User: What surface does this antibody Fv cover on its target, a DUF2188 domain-containing protein from Paraburkholderia?

Target: MTEEQKQTYALDPANKGWIVGWAVVRNSHWDLAGLFPAEEEVEAARSKLAGTYEVRHGSRKLGSNDFIGS

Starting design: VH: QVQLVQSGAEVKKPGSSVKVSCKSSGGSVKFDPISWVRQAPGQGLDWMGGIYLYYGTTAYAQKFQGRVTISADIFSNTAYMELNSLTSEDTAVYFCARARYFGNHLFMDVWGQGTTVTVSS VL: QSALTQPPAVSGTPGQRVTISCSGSDSNIDYNGVNWYQQFPGTAPKLLIYSTDKRPSVVPDRFSGSKSGTSASLAISGLQSEDEAEYYCAASGSGGLGYVFGGGTQLTVL

Folding the sequences together gives this model.
């Protein structure tokens, strides 16, 4: 975990090595296109992408595209 | 920790409706998909449908299409499942579950205690 | 969602390793993976395994999952009498809310 990630994102208290954020994802061929600390930022990013992308709030495992979302 | 507490057992007559509630504590019915699953006596788990209120989406199993309505109320943090035109075949335990996604695939990590609905004349 | 097929029953003795299979169509298990749930009589199901082989921290490590081809397996090592329960595999689609359960497998510990 970088110092910048620690300063920008909350840590997931339930999953060591995971950070909490707002993700832009595509379901039909899984893609984690970005992670953002705030809902406003993620919606701005999603609106620039194809309509198959959507937003998920959740946790990302650092060093991978593993994501647990709601 | 997220907990789901369901409304109490119900005895219903054929042709009537039932509405089961599922109150979330420690979680959010706005952000957490809520699924509904029933289990008839001696039978397996039968997915009925779910709601993802953040996206304003609902889904229903084809078997229940037209008879089931799933909704949620942000203010009470409660999800609801209403099943209409009941028959004795609807006698079952009805569960709600909080779902999450790993990647793009759902799993149900928190379950309510179940609500027994008995349909008899 | 495609149907998921499980054996209706399996049995084992304490200390054994048992497996419960879950078979689906050629794409729903290979691509989507499966989840596994444990259910004791009169209680709600409990998540054991998600995404084929991921285990929540509260689940003992003697429970494990795997897949091969269009089939998935739940393995229980060091079988205990308390493992006697019904076990369900399940699968979701890619996104959305759709879900399907297998028919369930009754595990008896002899």
């Amino acid at each position: 975990m970088t110092e910048e990630q620690k300063q920008t994102y909350a840590l997931d208290p339930a999953n060591k090595g995971w950070i909490v954020g707002w993700a832009v994802v595509r379901n039909s061929h899984w893609d984690l296109a970005g992670l953002f600390p705030a809902e406003e930022e993620v919606e701005a990013a999603r609106s620039k992408l194809a309509g198959t992308y959507e937003v998920r709030h959740g946790s990302r495992k650092l060093g991978s595209n593993d994501f647990i979302g709601s | 920790q997220v907990q789901l507490v369901q409304s109490g057992a119900e005895v219903k007559k054929p042709g009537s409706s039932v509405k089961v509630s599922c109150k979330s504590s420690g979680g959010s019915v706005k952000f957490d998909p809520i699924s509904w699953v029933r289990q008839a006596p001696g039978q397996g788990l039968d997915w009925m449908g779910g709601i993802y209120l953040y996206y304003g989406t609902t889904a229903y199993a084809q078997k229940f299409q037209g008879r089931v309505t799933i909704s949620a109320d942000i203010f009470s943090n409660t999800a609801y499942m209403e099943l209409n035109s009941l028959t004795s075949e609807d006698t079952a335990v009805y569960f709600c579950a909080r779902a999450r996604y790993f990647g793009n695939h759902l799993f149900m990590d928190v379950w309510g205690q179940g609500t027994t609905v008995t349909v008899s004349s | 969602q495609s149907a998921l097929t499980q054996p209706p029953a399996v049995s084992g003795t304490p200390g054994q390793r048992v497996t419960i299979s879950c078979s689906g169509s050629d794409s729903n298990i290979d691509y989507n993976g499966v989840n596994w749930y444990q259910q004791f009589p009169g209680t709600a199901p409990k998540l054991l395994i998600y995404s084929t082989d991921k285990r929540p921290s509260v689940v003992p490590d003697r429970f494990s999952g795997s897949k091969s081809g269009t089939s998935a397996s739940l393995a229980i090592s060091g079988l205990q009498s308390e493992d006697e329960a019904e076990y369900y595999c399940a699968a979701s689609g890619s996104g959305g809310l759709g879900y399907v359960f297998g028919g369930g497998t009754q595990l008896t510990v002899l």

Model: It covers the strand residues Trp22, Glu54 to Arg56 and Phe67 to Gly69, along with helical Glu39 and the loop residues Asn27, Trp30, Asp66 and Ser70. All structures and binding effects here are computed predictions, not experimental measurements.

Target residues have no prefix, while H: and L: mark the antibody's heavy and light chains, each numbered sequentially. Every mutant is compared with the parent sequence, the best design up to that point.

User: What does H:Gly103Asn do in CDR-H3?

Model: Predicted affinity increases greatly, and this mutant becomes the parent sequence. Glycine offers only a backbone hydrogen bond with Phe67. Asparagine keeps it, rests against Trp30, and adds hydrogen bonds to Asp66, Arg56 and the Phe67 backbone. A compact amide that can both donate and accept hydrogen bonds seems well suited here. Meanwhile, H:Phe107 takes over contact with Ile68 from H:Arg100 and H:Phe102.

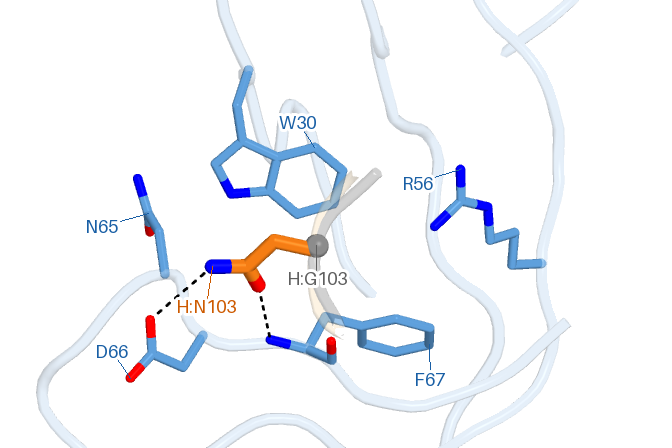
H:Gly103Asn near Trp30, Arg56, Asp66 and Phe67, with the old side chain gray, the new one orange and target residues blue. In every panel, a dashed line is a polar contact in that particular model; the text counts only contacts that most of the models share.

User: And H:Phe31Tyr in CDR-H1?

Model: The modelled interaction gets stronger, so the substitution is carried forward. The backbone hydrogen bond to Ser70 stays, and the tyrosine lies against Trp22 while hydrogen bonding to Glu39. Its hydroxyl probably helps by giving that carboxylate a partner without sacrificing the aromatic ring.

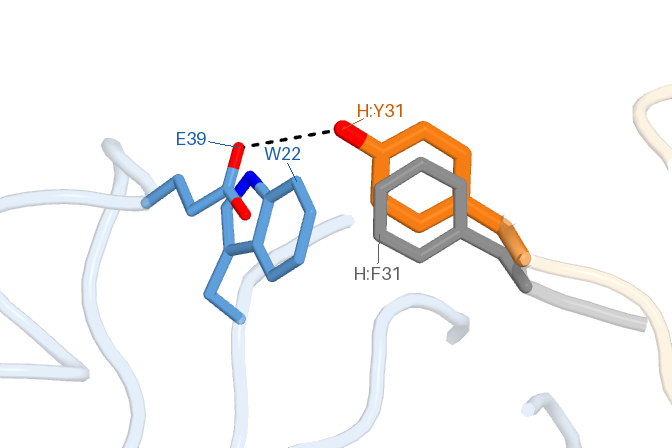
H:Phe31Tyr beside Trp22 and Glu39.

User: How does H:Tyr101Glu/H:Phe102Leu fare?

Model: It scores far below the parent sequence. In the parent, H:Tyr101 leans on Arg56 and shares a backbone hydrogen bond with Gly69, while H:Phe102 touches Asp66. The mutant cannot be placed reliably on the target. Removing neighbouring rings may deprive CDR-H3 of its fit, but neither substitution can be singled out.

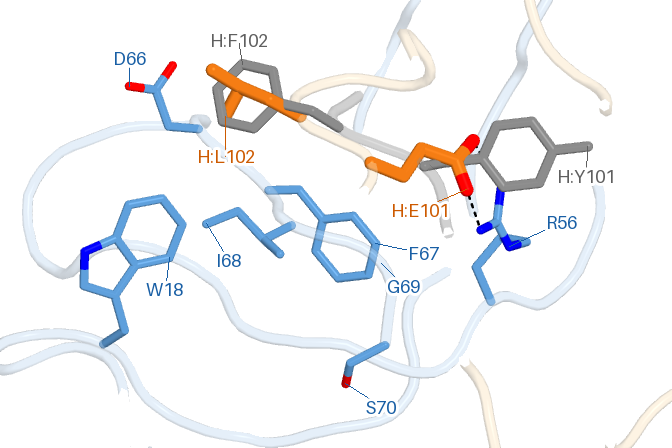
H:Tyr101Glu/H:Phe102Leu with Arg56 and the stretch from Asp66 to Ser70.

User: What about H:Phe107Ala, further along that loop?

Model: Predicted binding is sharply reduced. Phenylalanine meets the hydrophobic side chain of Ile68, whereas alanine makes no lasting target contact. Elsewhere, H:Tyr31 picks up contact with His57 but loses its hydrogen bonds to Glu39 and Ser70, and H:Tyr52 loses its bond to Ser70. These distant changes suggest that the ring also supports the arrangement of the loops.

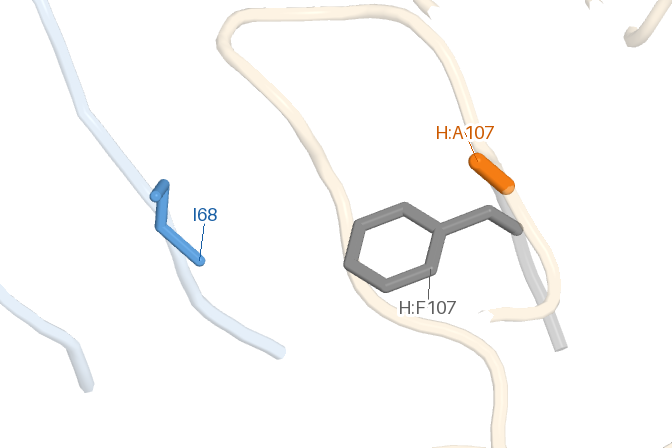
H:Phe107Ala next to Ile68.

User: What happens with H:Tyr31Asp?

Model: This mutant underperforms the parent sequence in silico. Aspartate keeps the backbone bond to Ser70 but gives up both Trp22 and Glu39. H:Tyr52 gains contact with Ser70, and H:Asn103 loses its bond to Asp66. A short, negative side chain is probably a poor match for a tryptophan and a glutamate.

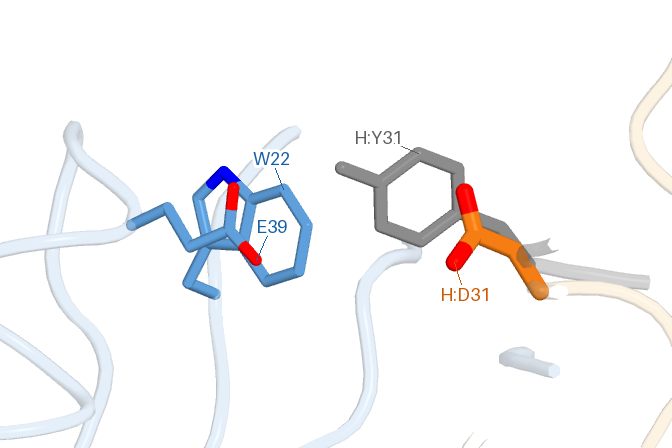
H:Tyr31Asp with Trp22 and Glu39.

User: What does H:Tyr52Glu/H:Thr57Lys do in CDR-H2?

Model: Predicted binding is improved, and both substitutions enter the parent sequence. H:Glu52 trades the tyrosine's hydrogen bond to the Ser70 backbone for a salt bridge with Arg56. H:Lys57 pairs with Glu54, where threonine had no stable contact. Matching both charges on this strand plausibly explains the gain, though this mutant cannot divide the credit.

Other contacts shift too. H:Tyr54 meets Trp22, H:Tyr101 settles against Gly69, and L:Tyr31 hydrogen bonds to the Ser28 backbone. H:Tyr31 loses its bonds to Glu39 and Ser70, and H:Asn103 its bond to Asp66.

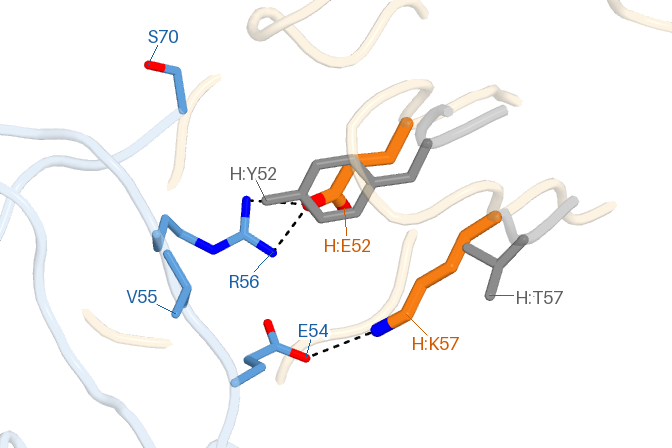
H:Tyr52Glu/H:Thr57Lys near Glu54, Val55, Arg56 and Ser70.

User: How about H:Asn103Phe?

Model: The modelled interaction gets much weaker. Phenylalanine touches Trp30 and Asp66 and keeps the backbone pairing with Phe67, but cannot make asparagine's side-chain hydrogen bond to the Phe67 backbone. The bond from L:Tyr31 to Ser28 also disappears. Nonpolar bulk appears to be a poor replacement for the amide.

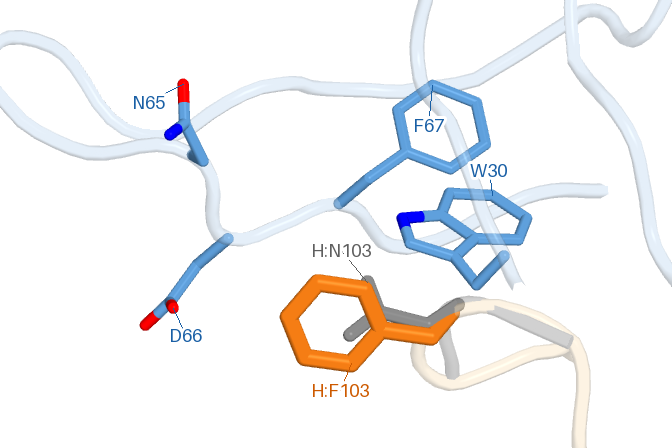
H:Asn103Phe among Trp30, Asn65, Asp66 and Phe67.

User: What is the effect of H:Tyr55His in CDR-H2?

Model: Predicted binding is essentially unchanged, so the parent sequence keeps tyrosine. That residue only grazes Val55 and Arg56, while histidine sits against Glu54 and Arg56 and hydrogen bonds to the Val55 backbone. Losses elsewhere may offset this: H:Tyr54 leaves Trp22, H:Tyr101 no longer rests on Gly69, and L:Tyr31 releases Ser28.

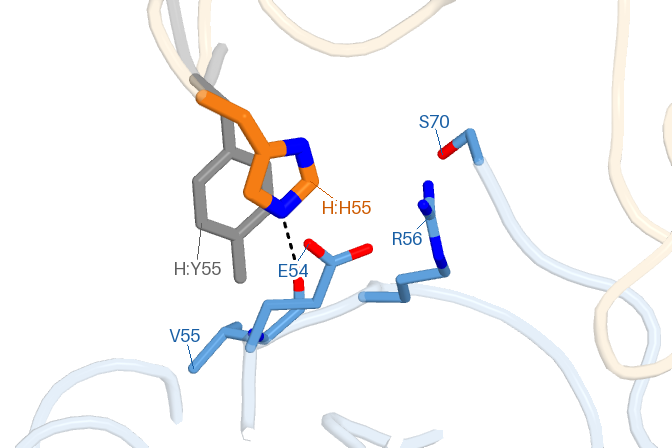
H:Tyr55His alongside Glu54, Val55, Arg56 and Ser70.

User: And H:Asn103Asp/L:Tyr31Arg?

Model: Predicted affinity decreases. Aspartate preserves the contacts with Trp30 and Phe67 and adds a backbone bond to Arg56, but brings a negative charge close to Asp66. In CDR-L1, arginine drops the tyrosine's bond to Ser28 and finds no regular partner. The salt bridge between H:Glu52 and Arg56 is also lost. Charge repulsion is a plausible cause, although the two substitutions are not separated.

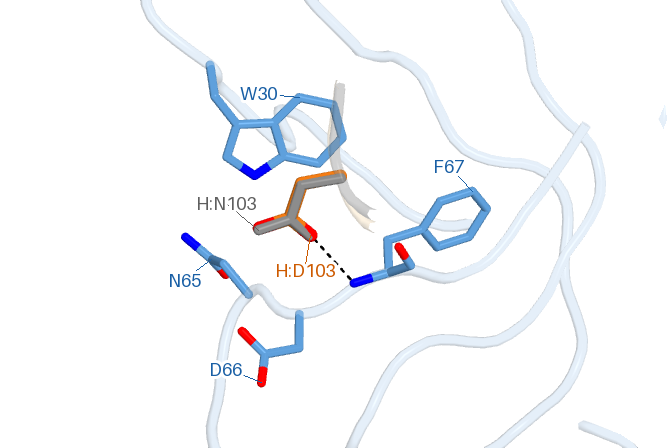
H:Asn103Asp with Trp30, Asn65, Asp66 and Phe67.

User: What comes of H:Tyr54Trp/H:Tyr101Gly?

Model: The mutant scores below the parent sequence. H:Tyr54 nestles against Trp22 and Glu39 and hydrogen bonds to the latter, whereas tryptophan only brushes Glu39, Val55 and Arg56. H:Gly101 retains the backbone bond with Gly69 but has no ring to lay against Arg56. Contacts from H:Arg100 to Ile68 and from L:Tyr31 to Ser28 go as well. Either substitution, or both, could be responsible.

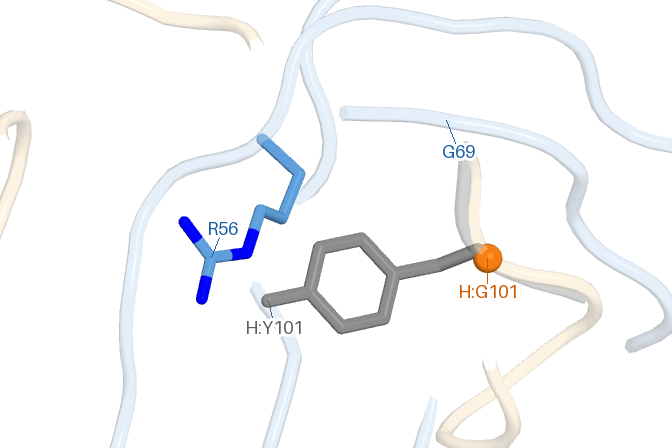
H:Tyr101Gly near Arg56 and Gly69.

User: What if H:Glu52Tyr restores the original residue there?

Model: Predicted binding is reduced. The Arg56 salt bridge gives way to the earlier hydrogen bond with the Ser70 backbone. H:Tyr31 and H:Asp32 also bond to Ser70, and H:Asn103 to Asp66, while the contacts with Trp22, Gly69 and Ser28 that arrived with the charged pair are lost. Because H:Lys57 stays in place, this mutant shows that glutamate itself contributes, probably through its charge pairing.

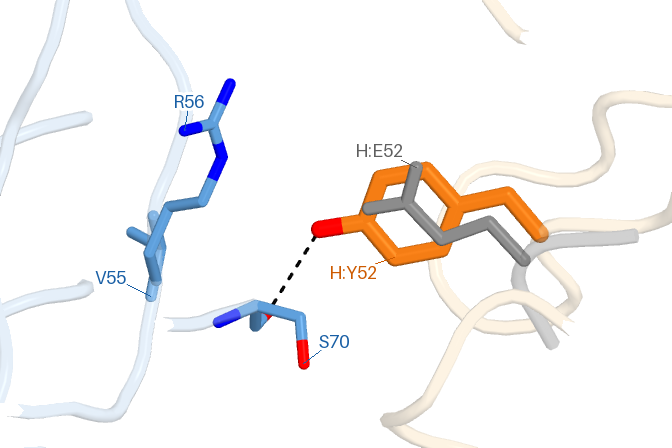
H:Glu52Tyr with Val55, Arg56 and Ser70.

User: How does H:Phe102Leu/H:Asn103Leu compare?

Model: It underperforms badly in silico. The original residues touch Asp66 and Trp30 and hydrogen bond with Phe67, but the mutant's position on the target is too uncertain to assign contacts. Leucine has neither a flat ring nor an amide, so either loss might matter. H:Phe102Leu has now appeared in two unfavourable pairs, though not alone.

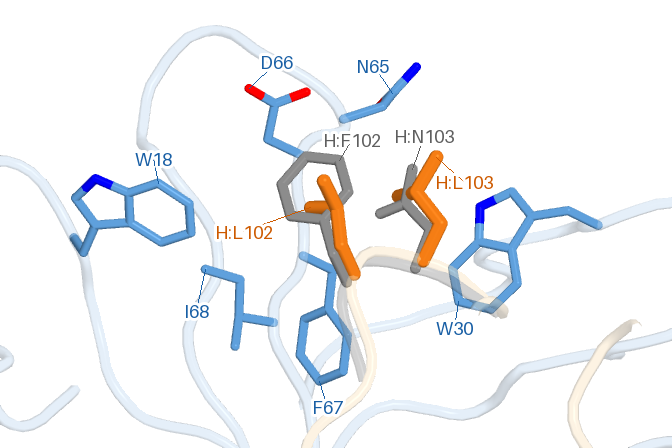
H:Phe102Leu/H:Asn103Leu near Trp18, Trp30 and the stretch from Asn65 to Ile68.

User: What about L:Tyr31Ile?

Model: It scores about level with the parent sequence, which stays as it is. Isoleucine cannot make the tyrosine's hydrogen bond to the Ser28 backbone and has no persistent target contact. That bond apparently contributes little, perhaps because water can replace it.

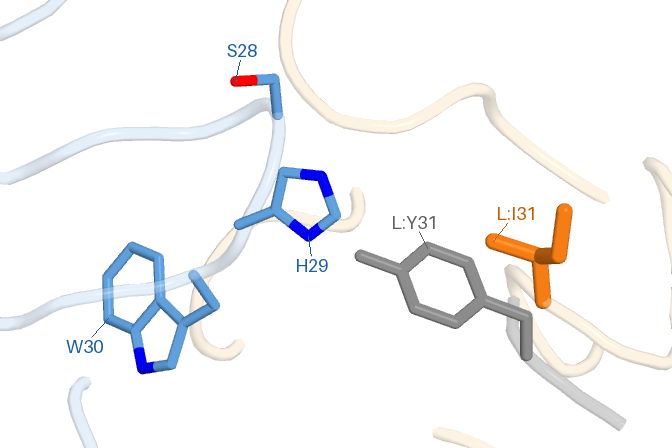
L:Tyr31Ile beside Ser28, His29 and Trp30.

User: And H:Tyr54Phe/H:Asn103Tyr?

Model: The modelled interaction gets weaker. H:Phe54 still touches Trp22 and Glu39 but lacks the hydroxyl that bonds to Glu39. H:Tyr103 meets Trp30, hydrogen bonds to Asp66 and keeps the backbone pairing with Phe67, yet loses the amide's additional bond to Phe67. H:Phe102 also comes away from Asp66. The new hydrogen bond seems insufficient compensation, though the cost cannot be assigned to either position.

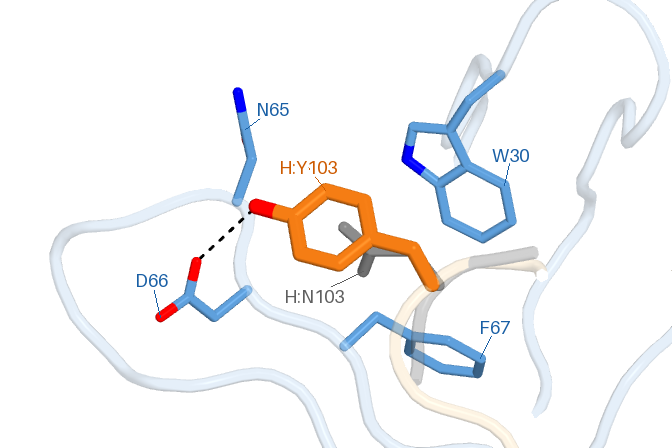
H:Asn103Tyr amid Trp30, Asn65, Asp66 and Phe67.

User: What does L:Tyr31Val do?

Model: Predicted affinity stays about the same, and the substitution is not carried forward. Like isoleucine, valine gives up the Ser28 hydrogen bond without forming another steady contact. Together, the two mutants suggest that this position needs neither a ring nor a hydroxyl.

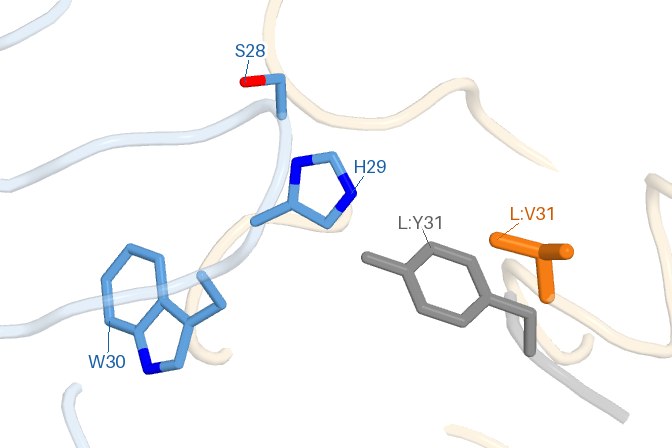
L:Tyr31Val next to Ser28, His29 and Trp30.

User: How does H:Asn103Tyr/H:Asn104Arg fare?

Model: It scores far below the parent sequence. There, both asparagines lie against Trp30, with H:Asn103 bonding to the Phe67 backbone and H:Asn104 to the Asn27 backbone. No dependable binding arrangement emerges for the mutant. Two larger side chains may crowd the tip of CDR-H3, but the contacts cannot confirm this.

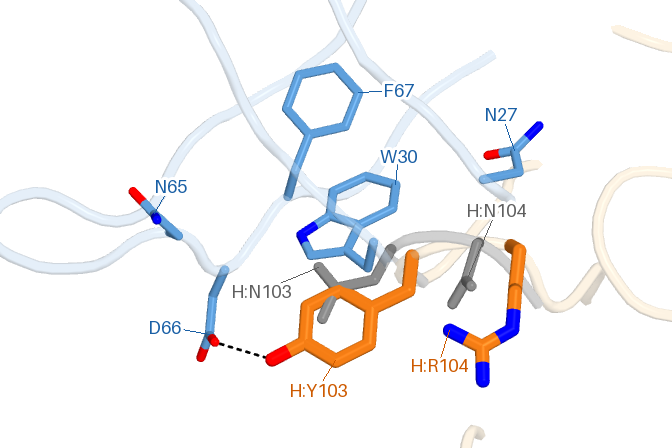
H:Asn103Tyr/H:Asn104Arg near Asn27, Trp30, Asn65, Asp66 and Phe67.

User: Which design comes out best overall?

Model: The one carrying H:Phe31Tyr/H:Tyr52Glu/H:Thr57Lys/H:Gly103Asn. It scores far above the starting design, and its interface is predicted with confidence.

Final design: VH: QVQLVQSGAEVKKPGSSVKVSCKSSGGSVKYDPISWVRQAPGQGLDWMGGIELYYGKTAYAQKFQGRVTISADIFSNTAYMELNSLTSEDTAVYFCARARYFNNHLFMDVWGQGTTVTVSS VL: QSALTQPPAVSGTPGQRVTISCSGSDSNIDYNGVNWYQQFPGTAPKLLIYSTDKRPSVVPDRFSGSKSGTSASLAISGLQSEDEAEYYCAASGSGGLGYVFGGGTQLTVL

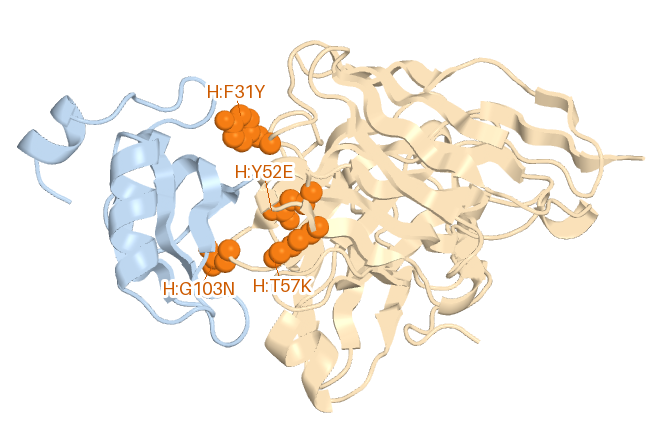
The whole final complex, with the target pale blue, the binder pale orange and side chains that differ from the start shown as orange spheres.

User: So what does this target want from a binder?

Model: The predictions favor an interface led by CDR-H3, with a small, neutral amide at H:103 that touches Trp30 and hydrogen bonds to the Phe67 backbone. They favor keeping phenylalanine at H:107, possibly as much for loop support as for contact with Ile68. H:Tyr101 against Arg56 and Gly69, H:Phe102 against Asp66, and H:Asn104 against Asn27 and Trp30 also look worth preserving, though they change only in paired substitutions.

In CDR-H2, the predictions favor complementary charges: glutamate at H:52 for Arg56 and, with less direct evidence, lysine at H:57 for Glu54. Around Trp22 and Glu39 they favor tyrosine at H:31 and, more tentatively, at H:54. There is some freedom at H:55, which accepts histidine, and at L:31, which accepts isoleucine or valine.

The changes to avoid, on these predictions, are stripping rings from CDR-H3, putting glycine or a bulky side chain at H:103, and placing aspartate at H:31 or, probably, at H:103 beside Asp66.